Designing a nanobody against an Actinoplanes anti-sigma factor antagonist

The surface this nanobody covers lies near the N-terminus of its target, an anti-sigma factor antagonist from Actinoplanes, and consists of a β-strand, the helix beside it and short stretches of loop. The sequence used may be only one domain of the protein. All structures and effects described here come from prediction, and none has been checked by experiment.

Target: MTTAPQWSAHVTEEGDTNTVALTGELDLLVADELTQLLITRLDRPGTVRVIADLTAVTFLDSAALGSLIVAYRHAQETGERFTLANPTRPVRRILDISGVYDILTDAA

Starting nanobody: QVQLVESGGGPVEAGGSLRLSCAASGRTSSILAMAWFRQAPGKEREFLSVLFWSSGRTSIADSVKGRFTMSRDPAKITVYLQMNGLKPEDTAVYYCAASDWLFSYNGYTEKDFGDWGQGTQVTVSS

A model of the two together, with the target as the first chain:
């Protein structure tokens, strides 16, 4: 039986916006690669905004949340915009408990 | 619409070395992974290695571990396969592949990659 991936990512670039569609369980095992992926998209010439689309994310732990926060801080430092979209209910709850939902979803 | 062009293949004596290159062009901004495969006559395409573009990390198939190394030049969107200690059984067409998906698991197959080069022939004489 073929082993399914723990997580996957897909990038769509439209104009100055990069959308990174994330799938699966985001935890400590993927945190480094997730950070590098998001930083690389933010650092592309001409990028103004990166969106992490969480539609298919079923799990998010504190290490992976840290990766999203690092991407957010990087965007703030470089004058770009980083936001999350479409968190599932379990992921939304983690964002709420951690106190970062409004900042990361651009609700302010 | 990523175009991939392999180069660096050719004849080589057993025990020798070759360095393959694969240059990507076109819509390269969406590339998240690049990989090397090979196909010997009468066999299915065999995964050799993958490079994750954002981190530069690589994974290499056990069958060639210690002999083959994958690397990149980030400025050119180019990947390399350094092949050392070549054996006649390494004779194959070597293919470069690219994907706008990133996967973290143990078994890559040709179905995981949407863009392919034409291949470069490596022939190892005994």
């Amino acid at each position: 039986m073929t082993t399914a991936p723990q997580w996957s990512a897909h990038v769509t670039e439209e104009g100055d916006t990069n959308t990174v569609a994330l799938t699966g369980e985001l935890d400590l095992l993927v945190a480094d690669e997730l950070t590098q992926l998001l930083i690389t998209r933010l650092d592309r010439p001409g990028t103004v905004r990166v969106i992490a689309d969480l539609t298919a994310v079923t799990f998010l732990d504190s290490a992976a949340l840290g990766s999203l926060i690092v991407a957010y801080r990087h965007a703030q430092e470089t004058g770009e915009r980083f936001t999350l979209a479409n968190p599932t209910r379990p992921v939304r709850r983690i964002l709420d408990i951690s106190g970062v939902y409004d900042i990361l979803t651009d609700a302010a | 619409q990523v175009q991939l062009v392999e180069s660096g293949g050719g004849p080589v004596e057993a025990g020798g070395s070759l360095r393959l290159s694969c240059a990507a062009s076109g819509r390269t901004s969406s590339i998240l992974a690049m990989a090397w495969f090979r196909q010997a006559p009468g066999k299915e395409r065999e995964f050799l290695s993958v490079l994750f573009w954002s981190s530069g990390r690589t994974s290499i198939a056990d069958s060639v571990k210690g002999r083959f190394t994958m690397s990149r030049d980030p400025a050119k969107i180019t990947v390399y396969l350094q092949m050392n200690g070549l054996k006649p059984e390494d004779t194959a067409v070597y293919y470069c592949a690219a994907s706008d998906w990133l996967f973290s698991y143990n078994g890559y197959t040709e179905k995981d990659f949407g863009d392919w080069g034409q291949g470069t022939q490596v022939t190892v004489s005994s």

Numbering runs sequentially along each chain and follows no antibody scheme. In the starting model, the binder's CDR3 lies along the target's strand, making backbone hydrogen bonds to W7 and A9. CDR2 faces the target's helix at E33, Q36 and L37, with the binder's R57 forming a salt bridge to E33. CDR1 reaches both strand and helix. Each candidate is made from the best design so far and compared with it.

1. D100N, in CDR3, is predicted to bind more weakly. The binder's aspartate lies against the target's H10 and hydrogen-bonds to it, whereas the asparagine variant cannot be placed reliably. The side chains are nearly the same shape, so the histidine probably prefers a negatively charged partner.

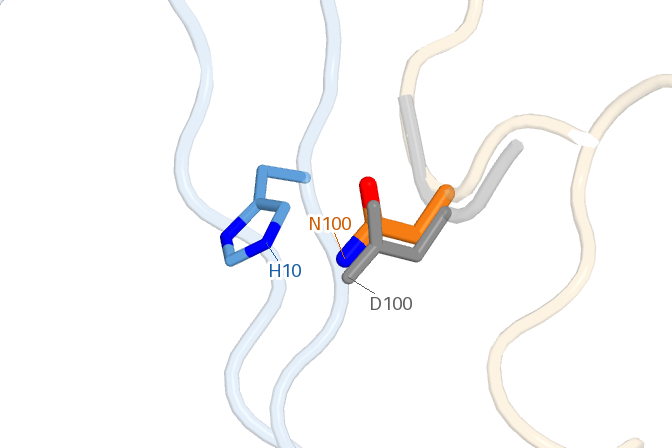
D100N beside the target's H10, with the old side chain in gray, the new one in orange and target residues in blue. The close-ups each come from a single predicted structure, whose polar contacts are dashed; some don't hold up in repeat predictions, and the text doesn't count them.

2. S30T/S54H/Y105L changes a residue in each CDR and gives a predicted loss. Beforehand, S30 only grazes the target's V11, S54 sits against its Q36 and L37, and Y105 rests on its P5. The new complex is too uncertain to read, and the loss cannot be assigned to any one replacement.

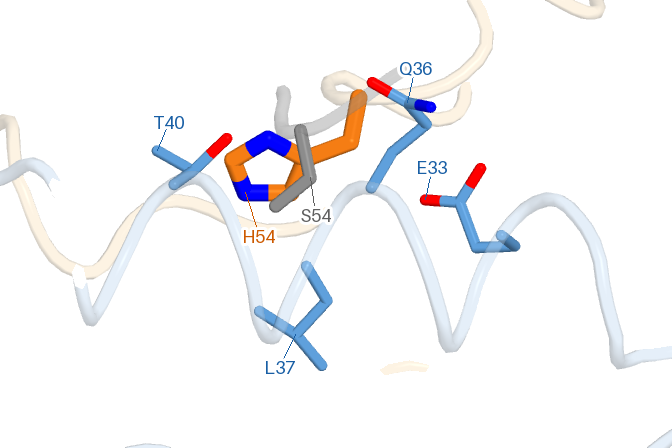
S54H with the target's E33, Q36, L37 and T40.

3. S54H on its own is also predicted to bind more weakly. It puts an imidazole ring where a small CDR2 serine meets the target's helix at Q36 and L37, and no dependable binding mode emerges. The ring may be hard to accommodate as this design sits on the helix.

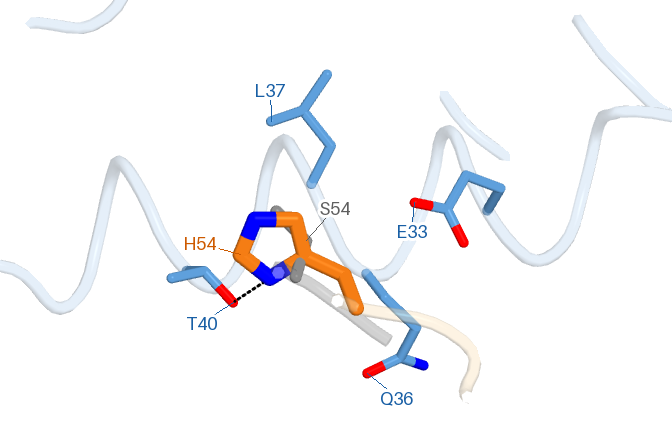
S54H near E33, Q36, L37 and T40 of the target.

4. For S29N/S54H/S104Q, the result is a predicted loss. Besides the CDR2 serine, this replaces S29, which hydrogen-bonds to the target's E13 and, through backbone, to R41, and S104, which pairs with the target's backbone at W7. The variant's position is uncertain. Since S54H is unfavorable alone here, we learn little about the other two replacements.

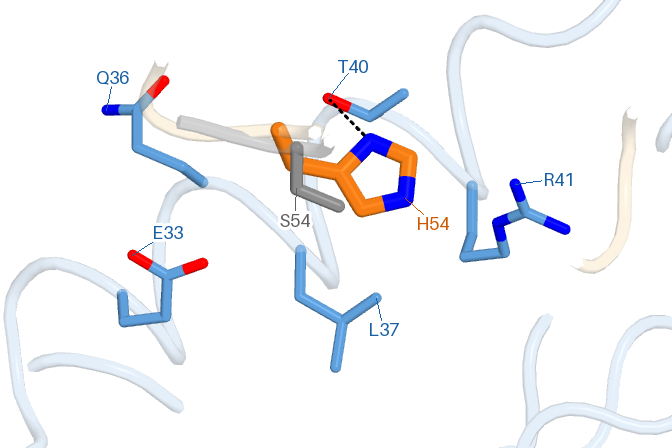
S54H and the target's E33, Q36, L37, T40 and R41.

5. S29E, in CDR1, is predicted to weaken binding. The serine's hydrogen-bond partner is the target's E13, so a glutamate would bring like charges together. That is a plausible cause despite the target's nearby arginines, although the variant gives no trustworthy structure to check it against.

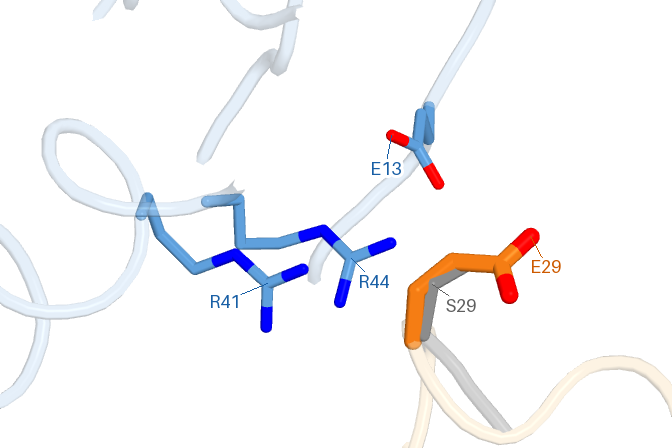
S29E, laid onto the earlier design's pose, with the target's E13, R41 and R44.

6. S30V is predicted to bind more tightly and becomes the best design so far. At the edge of the interface, the serine brushes the target's V11, and the valine instead brushes its E13. Such faint contacts do not explain the gain. A branched side chain might help shape CDR1, but that is conjecture.

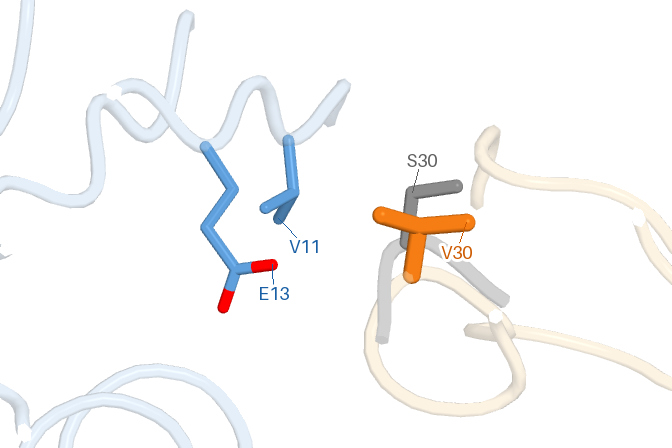
S30V beside V11 and E13 on the target's strand.

7. With V30 in place, S54H produces a large predicted loss. The serine's fit against the target's Q36 and L37 again gives way to an ill-defined complex. Whatever the valine does for CDR1, it does not appear to help CDR2 seat a histidine.

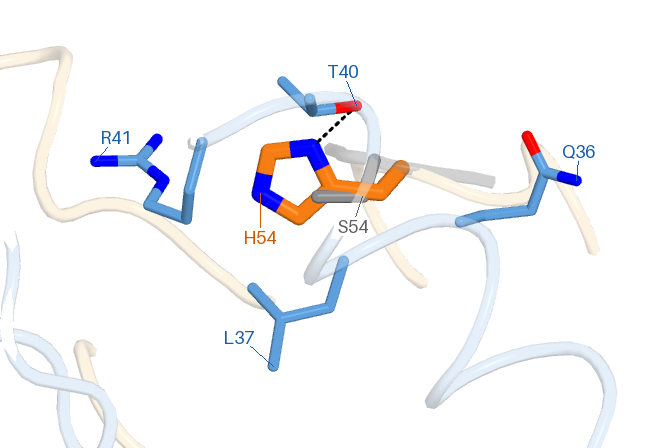
S54H alongside the target's Q36, L37, T40 and R41.

8. S104Q leaves predicted binding essentially unchanged, and the serine is kept. The glutamine preserves both the backbone pairing and the packing with the target's W7, and adds a hydrogen bond to that residue. The main chain seems to do the important work at this CDR3 position. An exposed hydrogen bond often earns little, because it replaces one made to water.

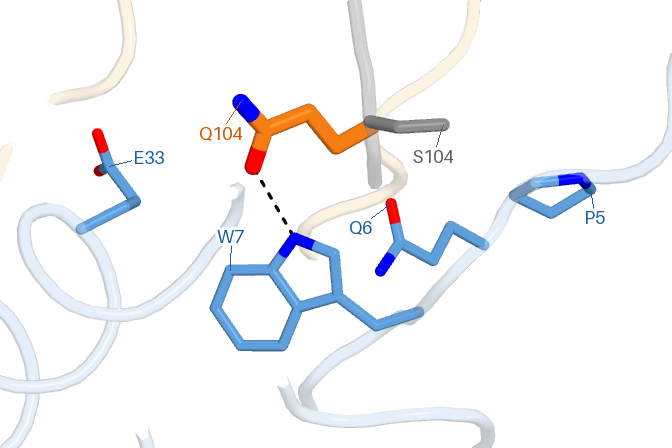
S104Q with P5, Q6, W7 and E33 of the target.

9. F103I is predicted to bind much more weakly. The binder's phenylalanine lies over the target's P5 and S8, between the CDR3 residues that pair with the strand. With isoleucine, the nanobody has no well-defined placement. A short side chain branched close to the backbone may cover this shallow surface poorly.

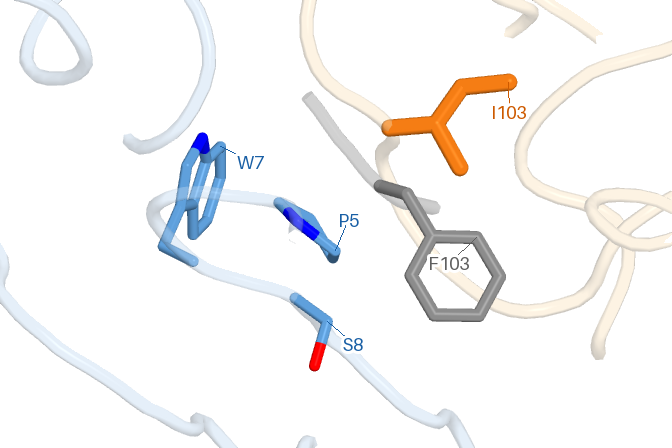
F103I near the target's P5, W7 and S8.

10. L102F brings a predicted gain and is carried forward. Like the leucine, the phenylalanine reaches between the target's strand and helix, touching W7 and E33 while its backbone bonds to A9. The broader ring probably fills that space better. The rest of the interface shifts too: the binder's S29 now lies against the target's R44, while L32 leaves the target's L37 and F52 leaves its E33.

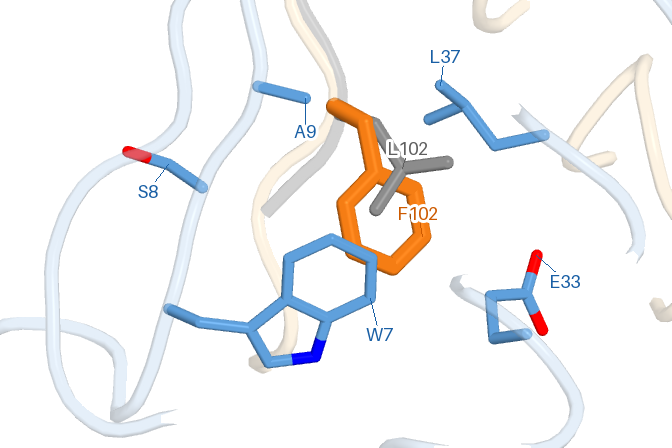
L102F among the target's W7, S8, A9, E33 and L37.

11. F102I, at the same position, is predicted to bind more weakly. The isoleucine keeps the backbone bond and packs against the target's W7 and A9, but no longer reaches E33 on the helix. The binder's L32 regains contact with the target's H10 and L37, which evidently does not compensate. With both leucine and isoleucine behind phenylalanine, this site seems to favor an aromatic ring over a smaller aliphatic group.

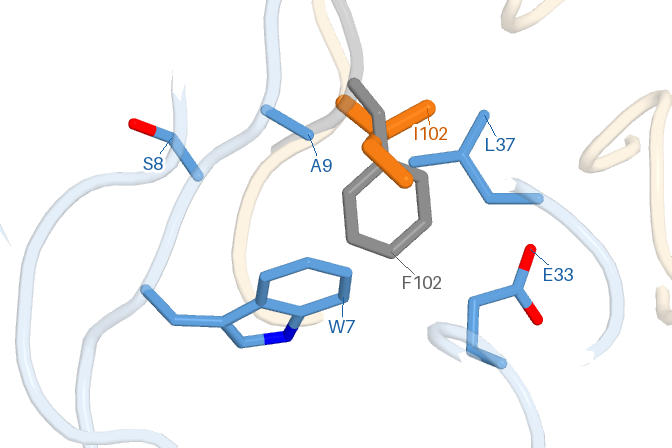
F102I with the target's W7, S8, A9, E33 and L37.

12. L32I gives a large predicted loss. In the best design so far, this CDR1 leucine rests on A9 and V11 of the target's strand, while the isoleucine variant has no reliable fit. The residues are isomers, so shape is the likely issue: branching nearer the backbone could spoil the packing or distort the loop.

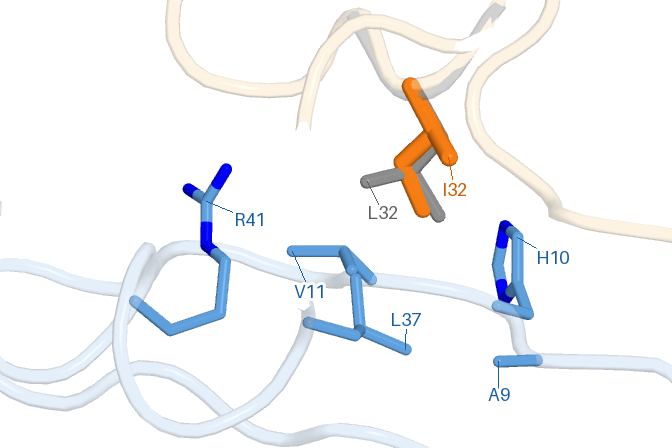
L32I near A9, H10, V11, L37 and R41 of the target.

13. S54H, now alongside V30 and F102, is predicted to bind more tightly and is kept. The histidine retains the serine's contacts with the target's Q36 and L37, extends to T40 and E33, and hydrogen-bonds to E33 as the binder's S55 gives up its own bond there. In CDR3, F102 gains packing on the target's A9, and Y105 on its Q6. This candidate differs from candidate 7 only by L102F, so the phenylalanine probably seats the nanobody in a way that lets the histidine fit.

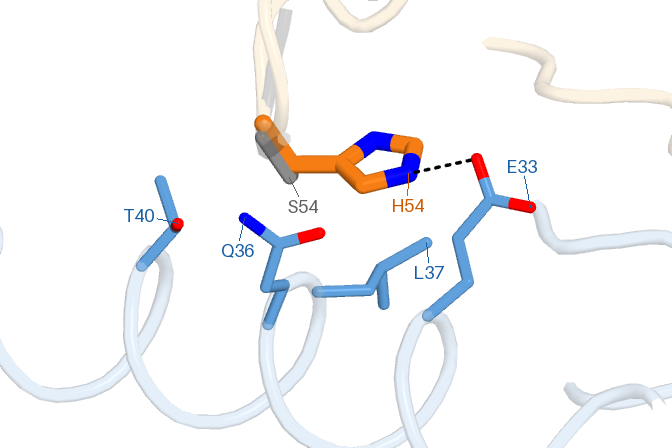
S54H against the target's E33, Q36, L37 and T40.

14. S29N is predicted to bind far more weakly. The serine hydrogen-bonds to the target's E13, makes a backbone bond to R41 and lies against R44. Asparagine could in principle serve these polar partners, yet the complex becomes poorly defined. The contacts offer no clear explanation for the loss in this design.

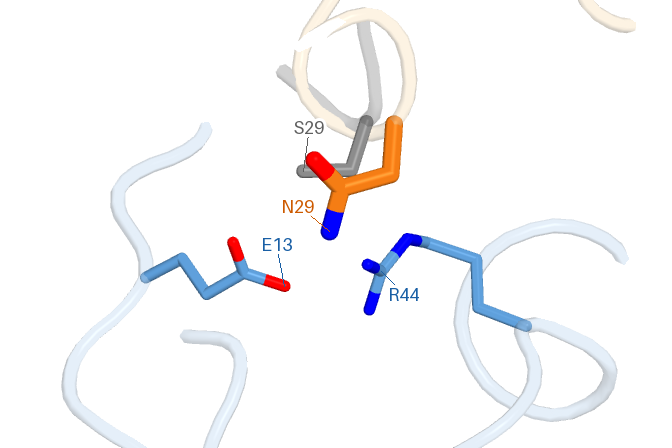
S29N, superimposed on the earlier design's pose, with the target's E13 and R44.

15. L32I, made this time with H54 present, is again a large predicted loss. The leucine still sits on the target's A9 and V11, and the isoleucine variant again cannot be positioned with any certainty. The repeat strengthens the inference that this spot needs leucine's particular shape.

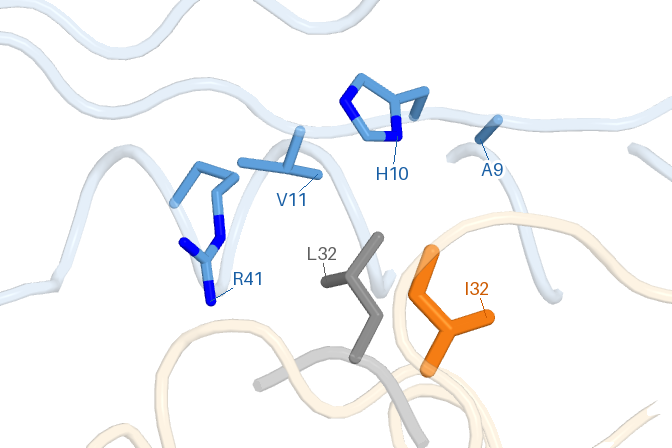
L32I with the target's A9, H10, V11 and R41.

16. For F103R, predicted binding is much weaker. The phenylalanine by now packs only on the target's S8, yet exchanging it for a flexible, charged side chain leaves the binding mode unresolved. So modest a contact hardly accounts for the loss, and the ring may also help support CDR3 in this design.

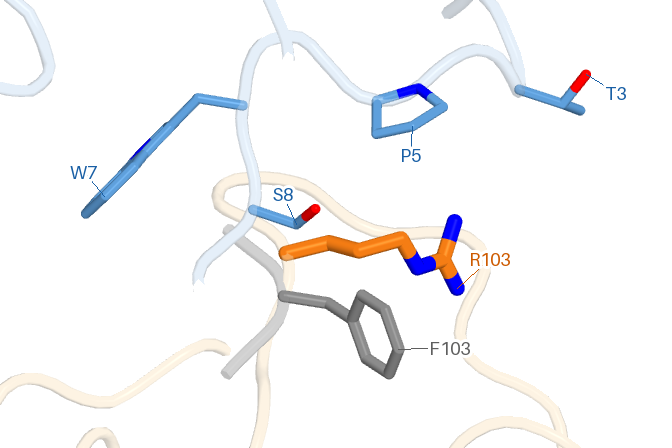
F103R near the target's T3, P5, W7 and S8.

17. F102Y/S104E/Y105Q, all in CDR3, results in a large predicted loss. Beforehand, F102 nestles among the target's W7, A9, E33 and L37, S104 hydrogen-bonds to the backbone of its W7, and Y105 lies on its Q6. No convincing complex is found for the variant. An enclosed hydroxyl, a new negative charge near the target's E33 or the missing ring at 105 could each be costly, and this candidate cannot separate them.

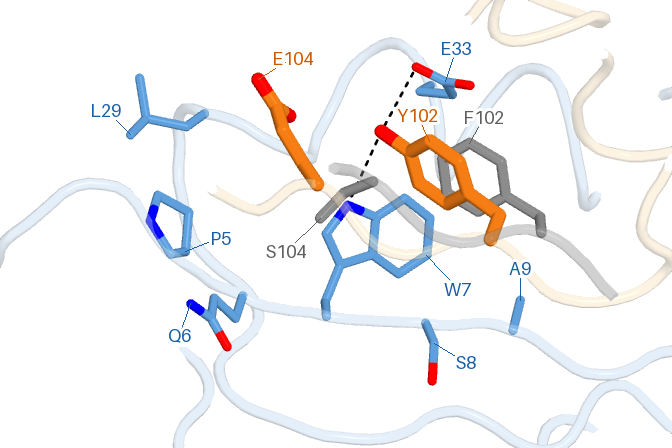
F102Y and S104E with the target's P5, Q6, W7, S8, A9, L29 and E33.

18. S29N/W53L/F103R is predicted to bind more tightly and becomes the best design so far. N29 keeps the serine's contacts with the target's E13, R41 and R44 and adds a hydrogen bond to R44. R103 lies on the target's S8, as the phenylalanine did. Position 53, in CDR2, makes no lasting contact with the target as either tryptophan or leucine. S29N and F103R were each large predicted losses alone in the same parent, so the effects are not additive. W53L might let the loops settle differently, but it is never tested alone, and the credit belongs to the combination.

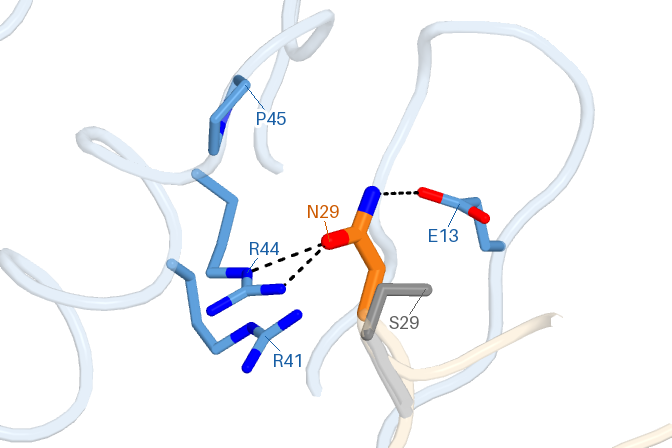
S29N with the target's E13, R41, R44 and P45.

The best design overall is candidate 18, which carries S29N/S30V/W53L/S54H/L102F/F103R. It is predicted to bind much more tightly than the starting nanobody, and its interface is modelled with confidence.

Final nanobody: QVQLVESGGGPVEAGGSLRLSCAASGRTNVILAMAWFRQAPGKEREFLSVLFLHSGRTSIADSVKGRFTMSRDPAKITVYLQMNGLKPEDTAVYYCAASDWFRSYNGYTEKDFGDWGQGTQVTVSS

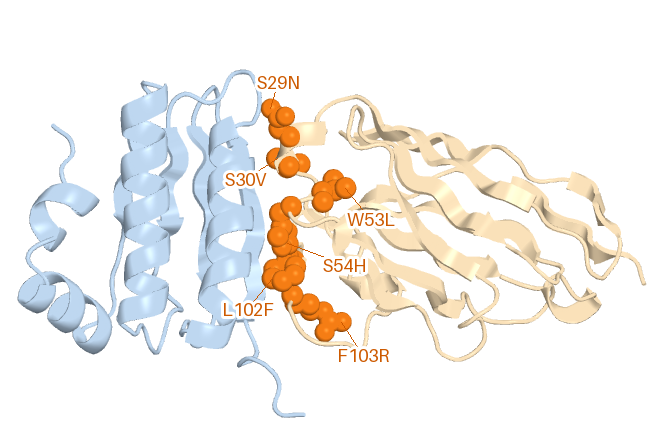
The final complex, with the target in pale blue, the binder in pale orange and the side chains that differ from the start as orange spheres.

The predictions favor a binder that follows the target's strand with its backbone, bonding through positions 100, 102 and 104 to the target's V11, A9 and W7. Along this stretch they favor aspartate at 100, facing the target's H10, and phenylalanine at 102, between strand and helix. Position 104 accepts serine or, where tested, glutamine. In CDR1, they favor leucine at 32 over the target's A9 and V11, and valine at 30, which ends up against V11.

On the helix, the favored design meets the target's E33 with a salt bridge from R57 and a hydrogen bond from H54, although the histidine helps only once F102 is present. Position 29 suits a neutral hydrogen-bonding side chain among the target's E13, R41 and R44. Serine at 29 and phenylalanine at 103 are preferred to either single replacement, with asparagine and arginine favored only together and alongside L53.

The predictions argue against a negative charge at 29, asparagine at 100, and isoleucine at 32, 102 or 103. They also argue against dismissing a replacement on the evidence of one parent, since half of those in the final design gave predicted losses in another setting.